A nanobody against the UPF0235 protein HXX25_12415

A tryptophan on a beta strand is the most distinctive residue of this site on HXX25_12415, a UPF0235 protein from Alphaproteobacteria. The site also takes in an aspartate, another strand and an alanine-rich helix. Our binder is a nanobody of 126 residues. All the structures and binding outcomes here come from computation, and none has been measured.

The target sequence is: MPALKPAGFSISVRLTPNARRDSLDGWETDADGQDVLRAHVRAVPEKGKANAALVKLLAKRMGIGKTRLTLTRGQTSRIKTIAIACEAGEAGALAAKLTEADT

The starting nanobody is: QVQLQESGGGLVQAGGSLRLSCAASERTFSILFMGWFRQGPGKEREFAAAISTRDGSTYYADSVKGRFTISRDNDKNTVYLQMNSLKPDDTAVYYCAALPVFEGPDPSDENYYGYWGQGTQVTVSS

A model of the two together, with the target as the first chain:
Amino acid sequence: MPALKPAGFSISVRLTPNARRDSLDGWETDADGQDVLRAHVRAVPEKGKANAALVKLLAKRMGIGKTRLTLTRGQTSRIKTIAIACEAGEAGALAAKLTEADT
Amino acid sequence: QVQLQESGGGLVQAGGSLRLSCAASERTFSILFMGWFRQGPGKEREFAAAISTRDGSTYYADSVKGRFTISRDNDKNTVYLQMNSLKPDDTAVYYCAALPVFEGPDPSDENYYGYWGQGTQVTVSS
């Protein structure tokens, strides 16, 4: 039998490059009502380095391989959309790992 | 980490009412929906009701529509399930659940819920 494609989910992230540390800093709701996860990375914004650091940071936080994460929107914007590949039963548990801010 | 505590379960005669409560341990800034699921004897767990933390929109399974009302007290991080006109078929363990922030979730799909309470028993006698 062919393998079923895993279900996935997407999040929006506000990425700040050139930061003092890599961190996920909690969710905020913007003026348009969009929920956005705040993230900081030490990496510079050039040549996709900050985007790659963001993917590594999210993957580490969720405990999954970075190949399961895809930047689908916002390559050159501070607001990114990240798609996370997962099986249907994983989505809630993985998303829950993103609810608490780093201290 | 969000932790959920249900209360209000018990034994009630058919036609009666109960009000379930679910207290969340923290503010729900990173939670999109609070919901109730139930699992009757020998049955799969099923969706009962959900409420949006953003605009208060409510969602109900067809089997409870018109009899159950979900509501929320923002000041106390508490959701309620008012259950009226109870039937023996409503006998189940009722679970409170929370659905974390992400894009496009289906509030009736348990797979999207990342936090679960321990459950409270509701028994409706004939």

Numbering runs sequentially along each chain, with no antibody scheme. At the start, the nanobody's Ser30 in CDR1 and Val101 in CDR3 rest against target Trp27, while Arg54 in CDR2 pairs with target Asp35. The CDR3 loop also reaches the target's strand at Phe9 to Ser12 and its helix around Ala95. Every change is made in the nanobody, and each mutant is compared with the working design, the best one so far.

Would changing proline 100 to lysine and glycine 114 to valine hurt the nanobody's grip? Yes, predicted binding weakens sharply. In CDR3, Pro100 lies against target Ala95 and Ala96, and Gly114 grazes target Gly92, Ala93 and Ala96. The mutant cannot be placed reliably on the target. Larger side chains may crowd this helix, but we cannot tell which change is responsible.

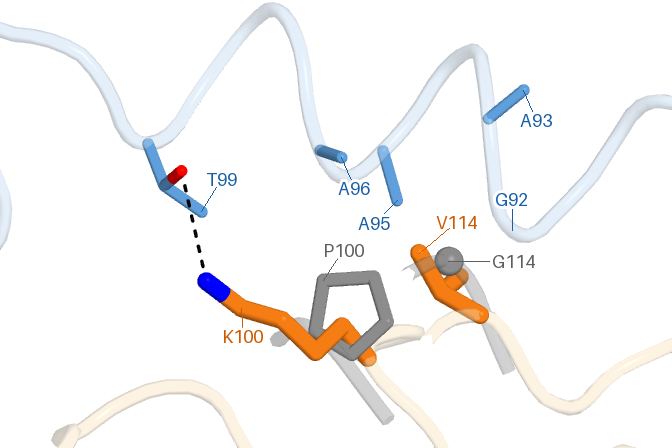
Proline 100 to lysine and glycine 114 to valine near target Gly92, Ala95 and Ala96, with old side chains gray, new ones orange and target residues blue. In every panel, a dashed line is a polar contact in that particular model; the description keeps to bonds found in a majority of the models.

Suppose we change tyrosine 113 to glycine: which way does binding move? Far downward, most likely, with no dependable bound structure. This CDR3 tyrosine only brushes target Gly92, so its contacts do not explain the loss. Perhaps its ring supports the loop, which glycine would leave more flexible.

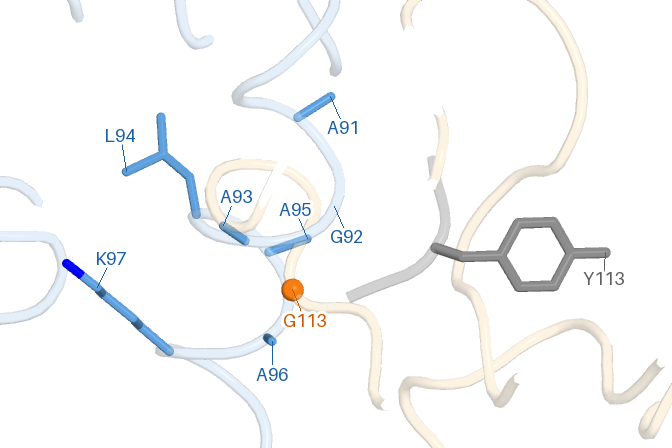
Tyrosine 113 to glycine, overlaid on the earlier pose near target Gly92.

Can glycine 114 to arginine be regarded as beneficial? No, it is predicted to be highly detrimental. Glycine lets the loop pass close to target Gly92, Ala93 and Ala96, which offer arginine no opposite charge. The mutant has no convincing placement, plausibly because the long side chain lacks room.

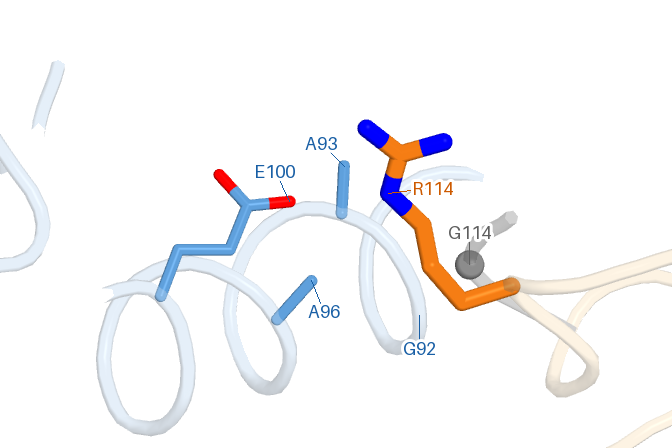
Glycine 114 to arginine beside target Gly92, Ala93 and Ala96.

Would asparagine 111 to aspartate, together with tyrosine 112 to asparagine, loosen the grip? No, the pair is predicted to improve it, and this mutant becomes the working design. In CDR3, Asp111 keeps the backbone hydrogen bond to target Gly92 and the contact with Gly89, gives up the contact with Ala88, and gains a hydrogen bond to the Gly89 backbone. Where Tyr112 leaned on target Ala91, Asn112 merely skims Ala91 and Gly92. Aspartate often suits the exposed backbone NH groups at the start of a helix, which may help here, though neither change is tested alone.

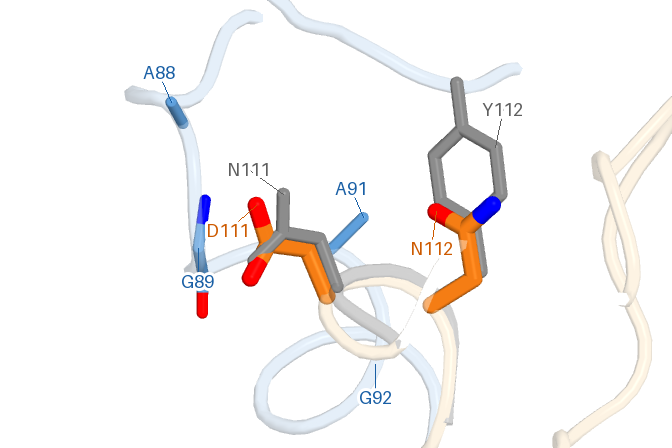
Asparagine 111 to aspartate and tyrosine 112 to asparagine beside target Ala88, Gly89, Ala91 and Gly92.

If the working design acquires arginine 54 to glycine, where does binding go? Steeply down, by prediction. Arg54 makes a salt bridge with target Asp35, and glycine has neither the charge nor the reach for it. The complex becomes uncertain, suggesting that this bridge helps to position the nanobody.

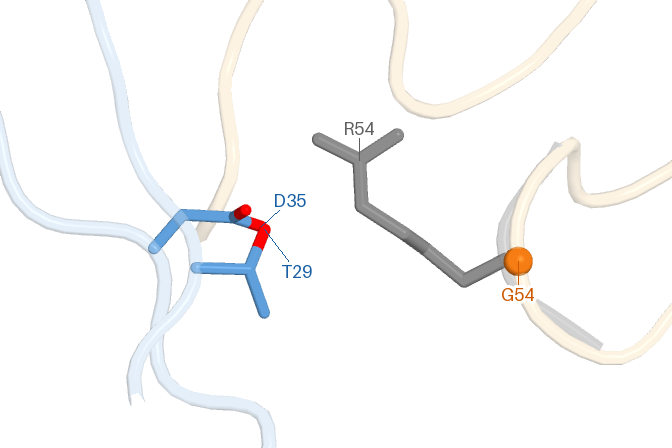
Arginine 54 to glycine, overlaid on the earlier pose near target Thr29 and Asp35.

Is glycine 114 to threonine good for engaging the target? No, the computed effect is severely harmful, and no trustworthy complex emerges. Threonine is modest in size but branches right next to the backbone. Apparently even that is too much opposite target Gly92, Ala93 and Ala96.

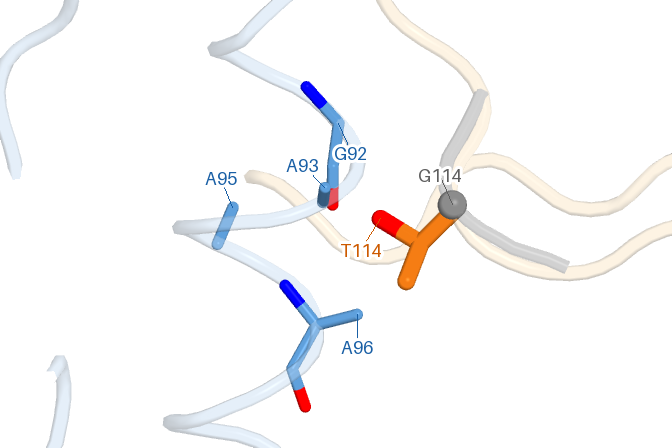
Glycine 114 to threonine, overlaid on the earlier pose near target Gly92, Ala93 and Ala96.

Would glycine 114 to histidine hurt binding? Yes, it is expected to weaken it greatly. A rigid ring replaces glycine's light touch on the target helix, and the nanobody's position becomes doubtful. Crowding is again a reasonable reading, although the loop may also need a backbone shape that glycine adopts most easily.

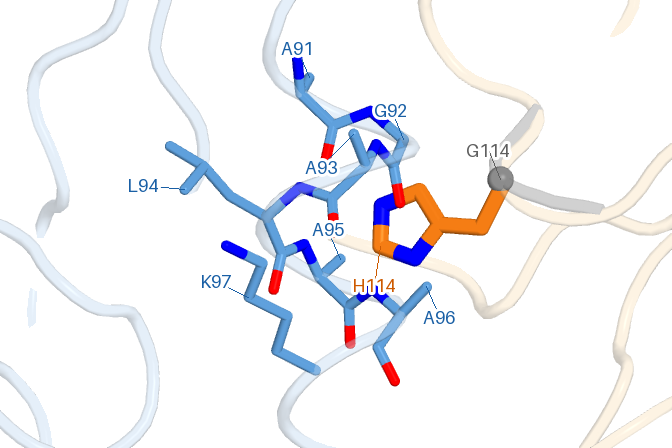
Glycine 114 to histidine, overlaid on the earlier pose along the target helix from Ala91 to Lys97.

What happens to binding with both phenylalanine 102 to aspartate and glycine 114 to histidine? It most likely falls a long way, with no reliable complex. Phe102 in CDR3 nestles against target Phe9 and Ala95, a nonpolar patch that should be a poor home for a charge. But His114 does comparable damage alone, so we cannot judge the aspartate.

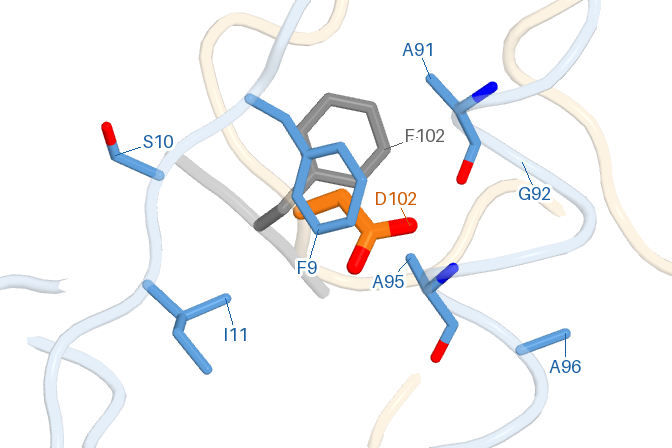
Phenylalanine 102 to aspartate, overlaid on the earlier pose near target Phe9 and Ala95.

Can we count phenylalanine 102 to methionine, with glycine 114 to lysine, as beneficial? No, the pair is predicted to be very detrimental. Methionine keeps a nonpolar group for target Phe9 and Ala95, while lysine adds length and charge where glycine skirts the helix. The mutant finds no secure placement. The earlier results make us suspect the lysine, but this pair cannot settle it.

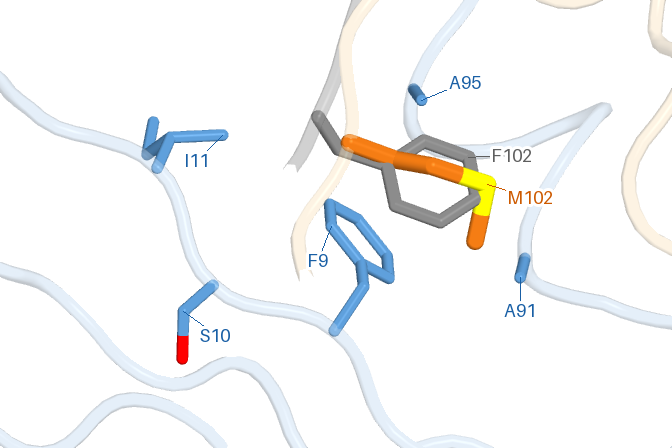
Phenylalanine 102 to methionine, overlaid on the earlier pose near target Phe9, Ile11 and Ala95.

Would arginine 54 to tyrosine cost the nanobody its grip? Yes, modelled binding is far weaker and the docking is unresolved. Tyrosine offers bulk and a hydroxyl but cannot make arginine's salt bridge with target Asp35. We can infer that filling the space is not enough.

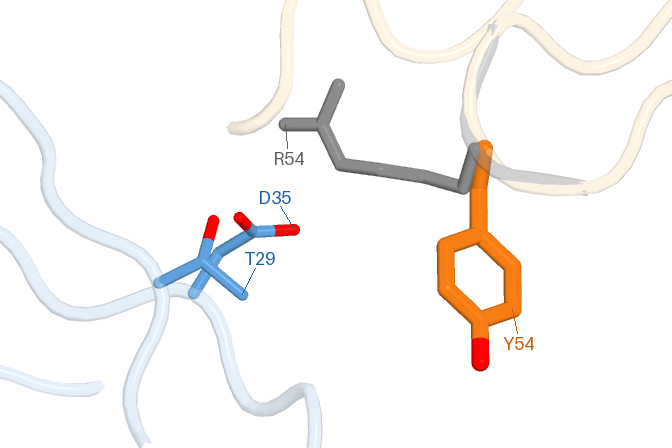
Arginine 54 to tyrosine, overlaid on the earlier pose near target Thr29 and Asp35.

Now change glutamate 103 to histidine: which way does binding move? Upward, most likely, and we carry this change forward. Glu103 in CDR3 makes a backbone hydrogen bond with target Ser10, lies against Ser10 and Ile11, and hydrogen bonds to Ser12. His103 keeps all this and adds a further hydrogen bond to Ser10, although the nanobody's Asp111 loses its bond to the target's Gly89 backbone. Histidine can both donate and accept hydrogen bonds, which may suit these serines.

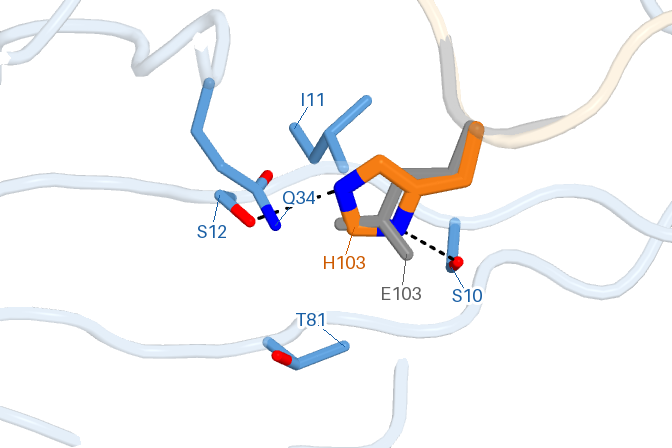
Glutamate 103 to histidine beside target Ser10, Ile11 and Ser12.

Is glycine 114 to lysine beneficial by itself? No, it is computed to be strongly detrimental, leaving no credible bound arrangement. Flexible as it is, lysine seems not to fit where glycine passes target Gly92, Ala93 and Ala96. It could therefore account for the earlier loss when paired with methionine.

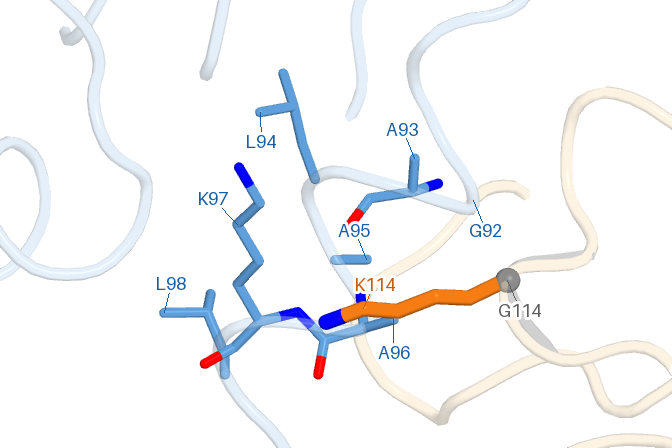
Glycine 114 to lysine, overlaid on the earlier pose along the target helix from Gly92 to Leu98.

Would phenylalanine 29 to methionine, plus arginine 54 to aspartate, hurt binding? Yes, a large loss is predicted, and the complex is ill defined. In the working design, Phe29 in CDR1 sits against target Trp27 and Glu28. Asp54 would bring a negative charge toward target Asp35 in place of the salt bridge. Repulsion is plausible, but the methionine's share is unknown.

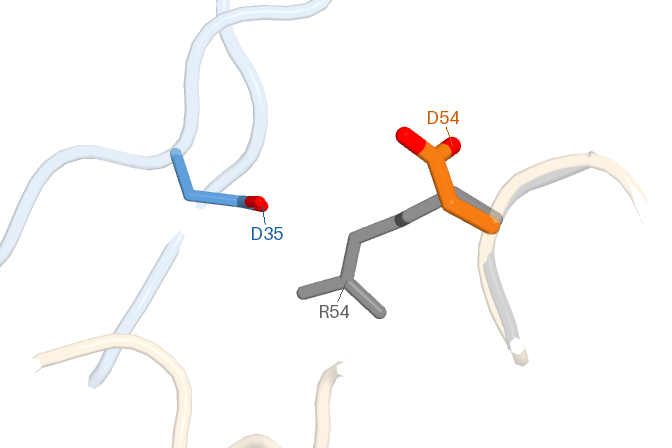
Arginine 54 to aspartate, overlaid on the earlier pose near target Asp35.

If the working design takes phenylalanine 102 to methionine alone, where does binding go? Up, according to the prediction, and this mutant is our new working design. Met102 stays against target Phe9 but loses phenylalanine's contact with Ala95. Elsewhere, the nanobody's Ser30 gains a hydrogen bond to the backbone of target Thr99, and Asp111 recovers its bond to target Gly89. A more pliable nonpolar side chain may let the whole interface settle. Notice that a useful change can be hidden inside a poor double mutant.

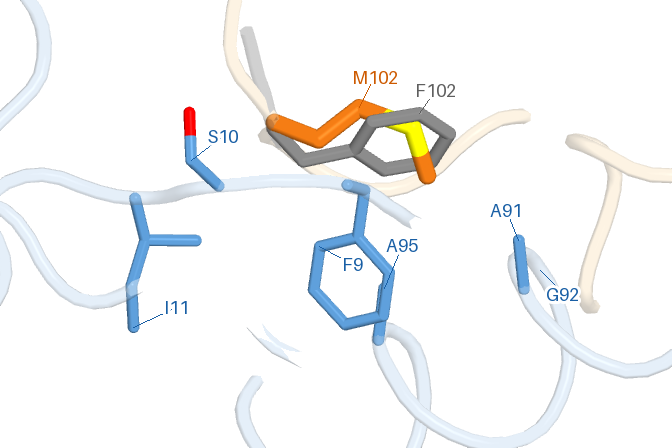
Phenylalanine 102 to methionine beside target Phe9, Ile11 and Ala95.

Can phenylalanine 33 to tyrosine be called beneficial? No, it is inconsequential for predicted binding, and we keep the phenylalanine. Neither side chain at this CDR1 position makes lasting contact with the target. The nanobody's Ser30 loses its hydrogen bond to the backbone of target Thr99, at no evident cost.

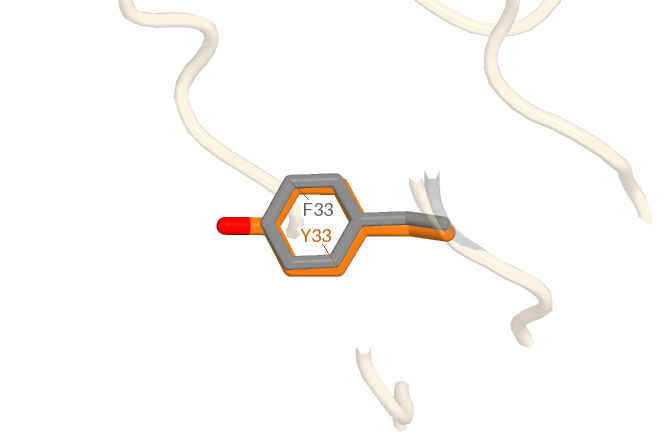
Phenylalanine 33 to tyrosine, with no target residue near enough to be drawn.

Would phenylalanine 29 to serine, combined with phenylalanine 33 to tyrosine, weaken the grip? Yes, drastically in the prediction, which yields no dependable complex. Phe29 now covers target Trp27, Glu28 and Thr29, a surface that a small polar serine cannot span. Since Tyr33 alone is neutral, suspicion falls on the serine.

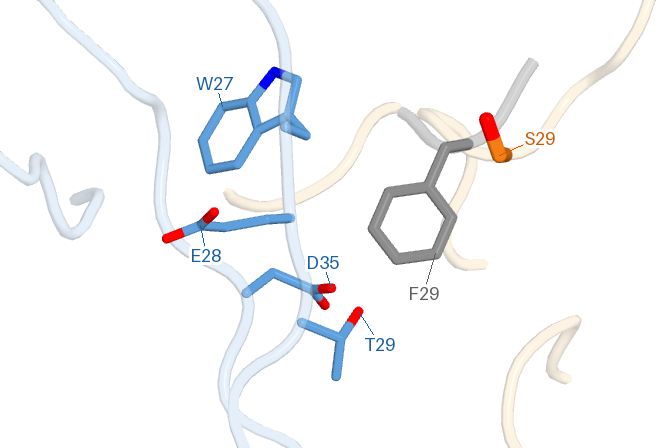
Phenylalanine 29 to serine, overlaid on the earlier pose near target Trp27, Glu28 and Thr29.

And which way does binding move with only phenylalanine 29 to serine? Far downward, most likely, and again the nanobody has no clear position. The serine is thus sufficient for the loss, presumably because it removes the broad aromatic contact with target Trp27 and its neighbours.

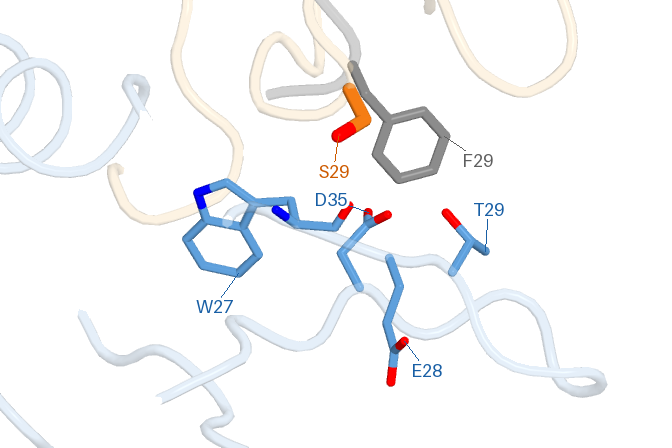
Phenylalanine 29 to serine as a single change, overlaid on the earlier pose near target Trp27, Glu28, Thr29 and Asp35.

Are arginine 54 to lysine and histidine 103 to methionine beneficial together? No, they are predicted to be very detrimental. Lys54 keeps the salt bridge with target Asp35 and adds a hydrogen bond to Thr29. Met103, however, leaves the target's Ser10 and Ser12, losing even the backbone pairing, and settles against Phe9, Ala91 and Ala95. The nanobody's framework Gln1 also loses its backbone hydrogen bond to target Glu100, while its Glu26 moves clear of that like charge. Losing the strand contacts seems the likelier cause, but neither change is isolated.

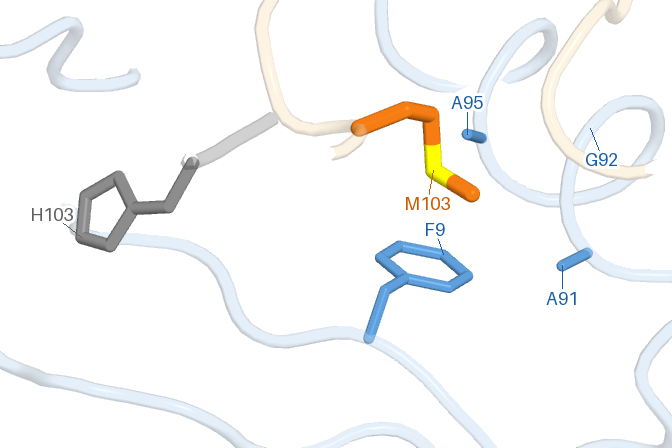
Histidine 103 to methionine near target Phe9, Ala91 and Ala95, with the old binder overlaid on the new pose.

Would glycine 114 to methionine hurt the grip? Yes, expected binding drops heavily, with no reliable placement. Methionine is uncharged and unbranched, yet fares like the other replacements opposite target Gly92, Ala93 and Ala96. The trouble appears to be having a side chain here at all.

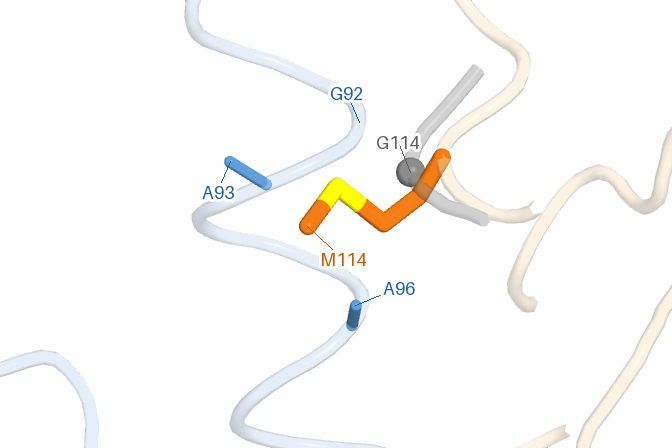
Glycine 114 to methionine beside target Gly92, Ala93 and Ala96.

The best design overall therefore carries asparagine 111 to aspartate, tyrosine 112 to asparagine, glutamate 103 to histidine and phenylalanine 102 to methionine. It is predicted to bind far better than the starting nanobody, with a confidently modelled interface.

Its sequence is: QVQLQESGGGLVQAGGSLRLSCAASERTFSILFMGWFRQGPGKEREFAAAISTRDGSTYYADSVKGRFTISRDNDKNTVYLQMNSLKPDDTAVYYCAALPVMHGPDPSDEDNYGYWGQGTQVTVSS

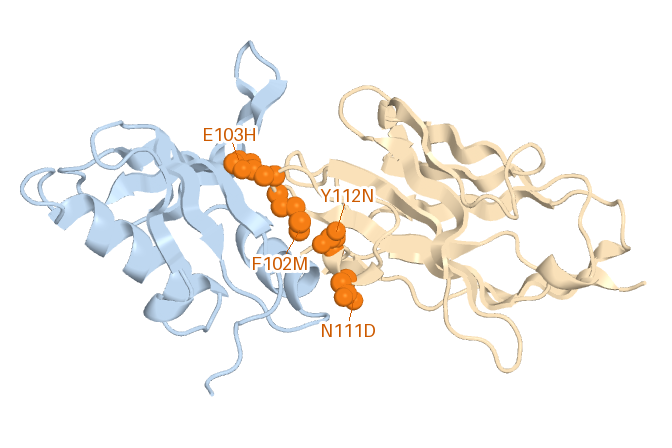
The whole final complex, with the target pale blue, the nanobody pale orange and the changed side chains as orange spheres.

What, then, does this target want from a binder? The predictions favor a large aromatic side chain at binder position 29 against target Trp27, and arginine at 54 facing target Asp35. Along the target's strand they favor a flexible nonpolar methionine at 102 against Phe9, and histidine at 103 to hydrogen bond with Ser10 and Ser12. At the start of the target's helix they favor aspartate at 111, tested only alongside asparagine at 112. The binder's Ser30, Pro100, Val101 and Tyr115 complete the packing on target Trp27 and the helix, though none is varied alone.

The predictions argue against removing the positive charge at binder position 54, shrinking Phe29 to serine, stripping the ring from Tyr113 or giving up the hydrogen bonds at 103. Above all, they favor keeping glycine at 114, where the loop passes the target's helix and no replacement tried is tolerated.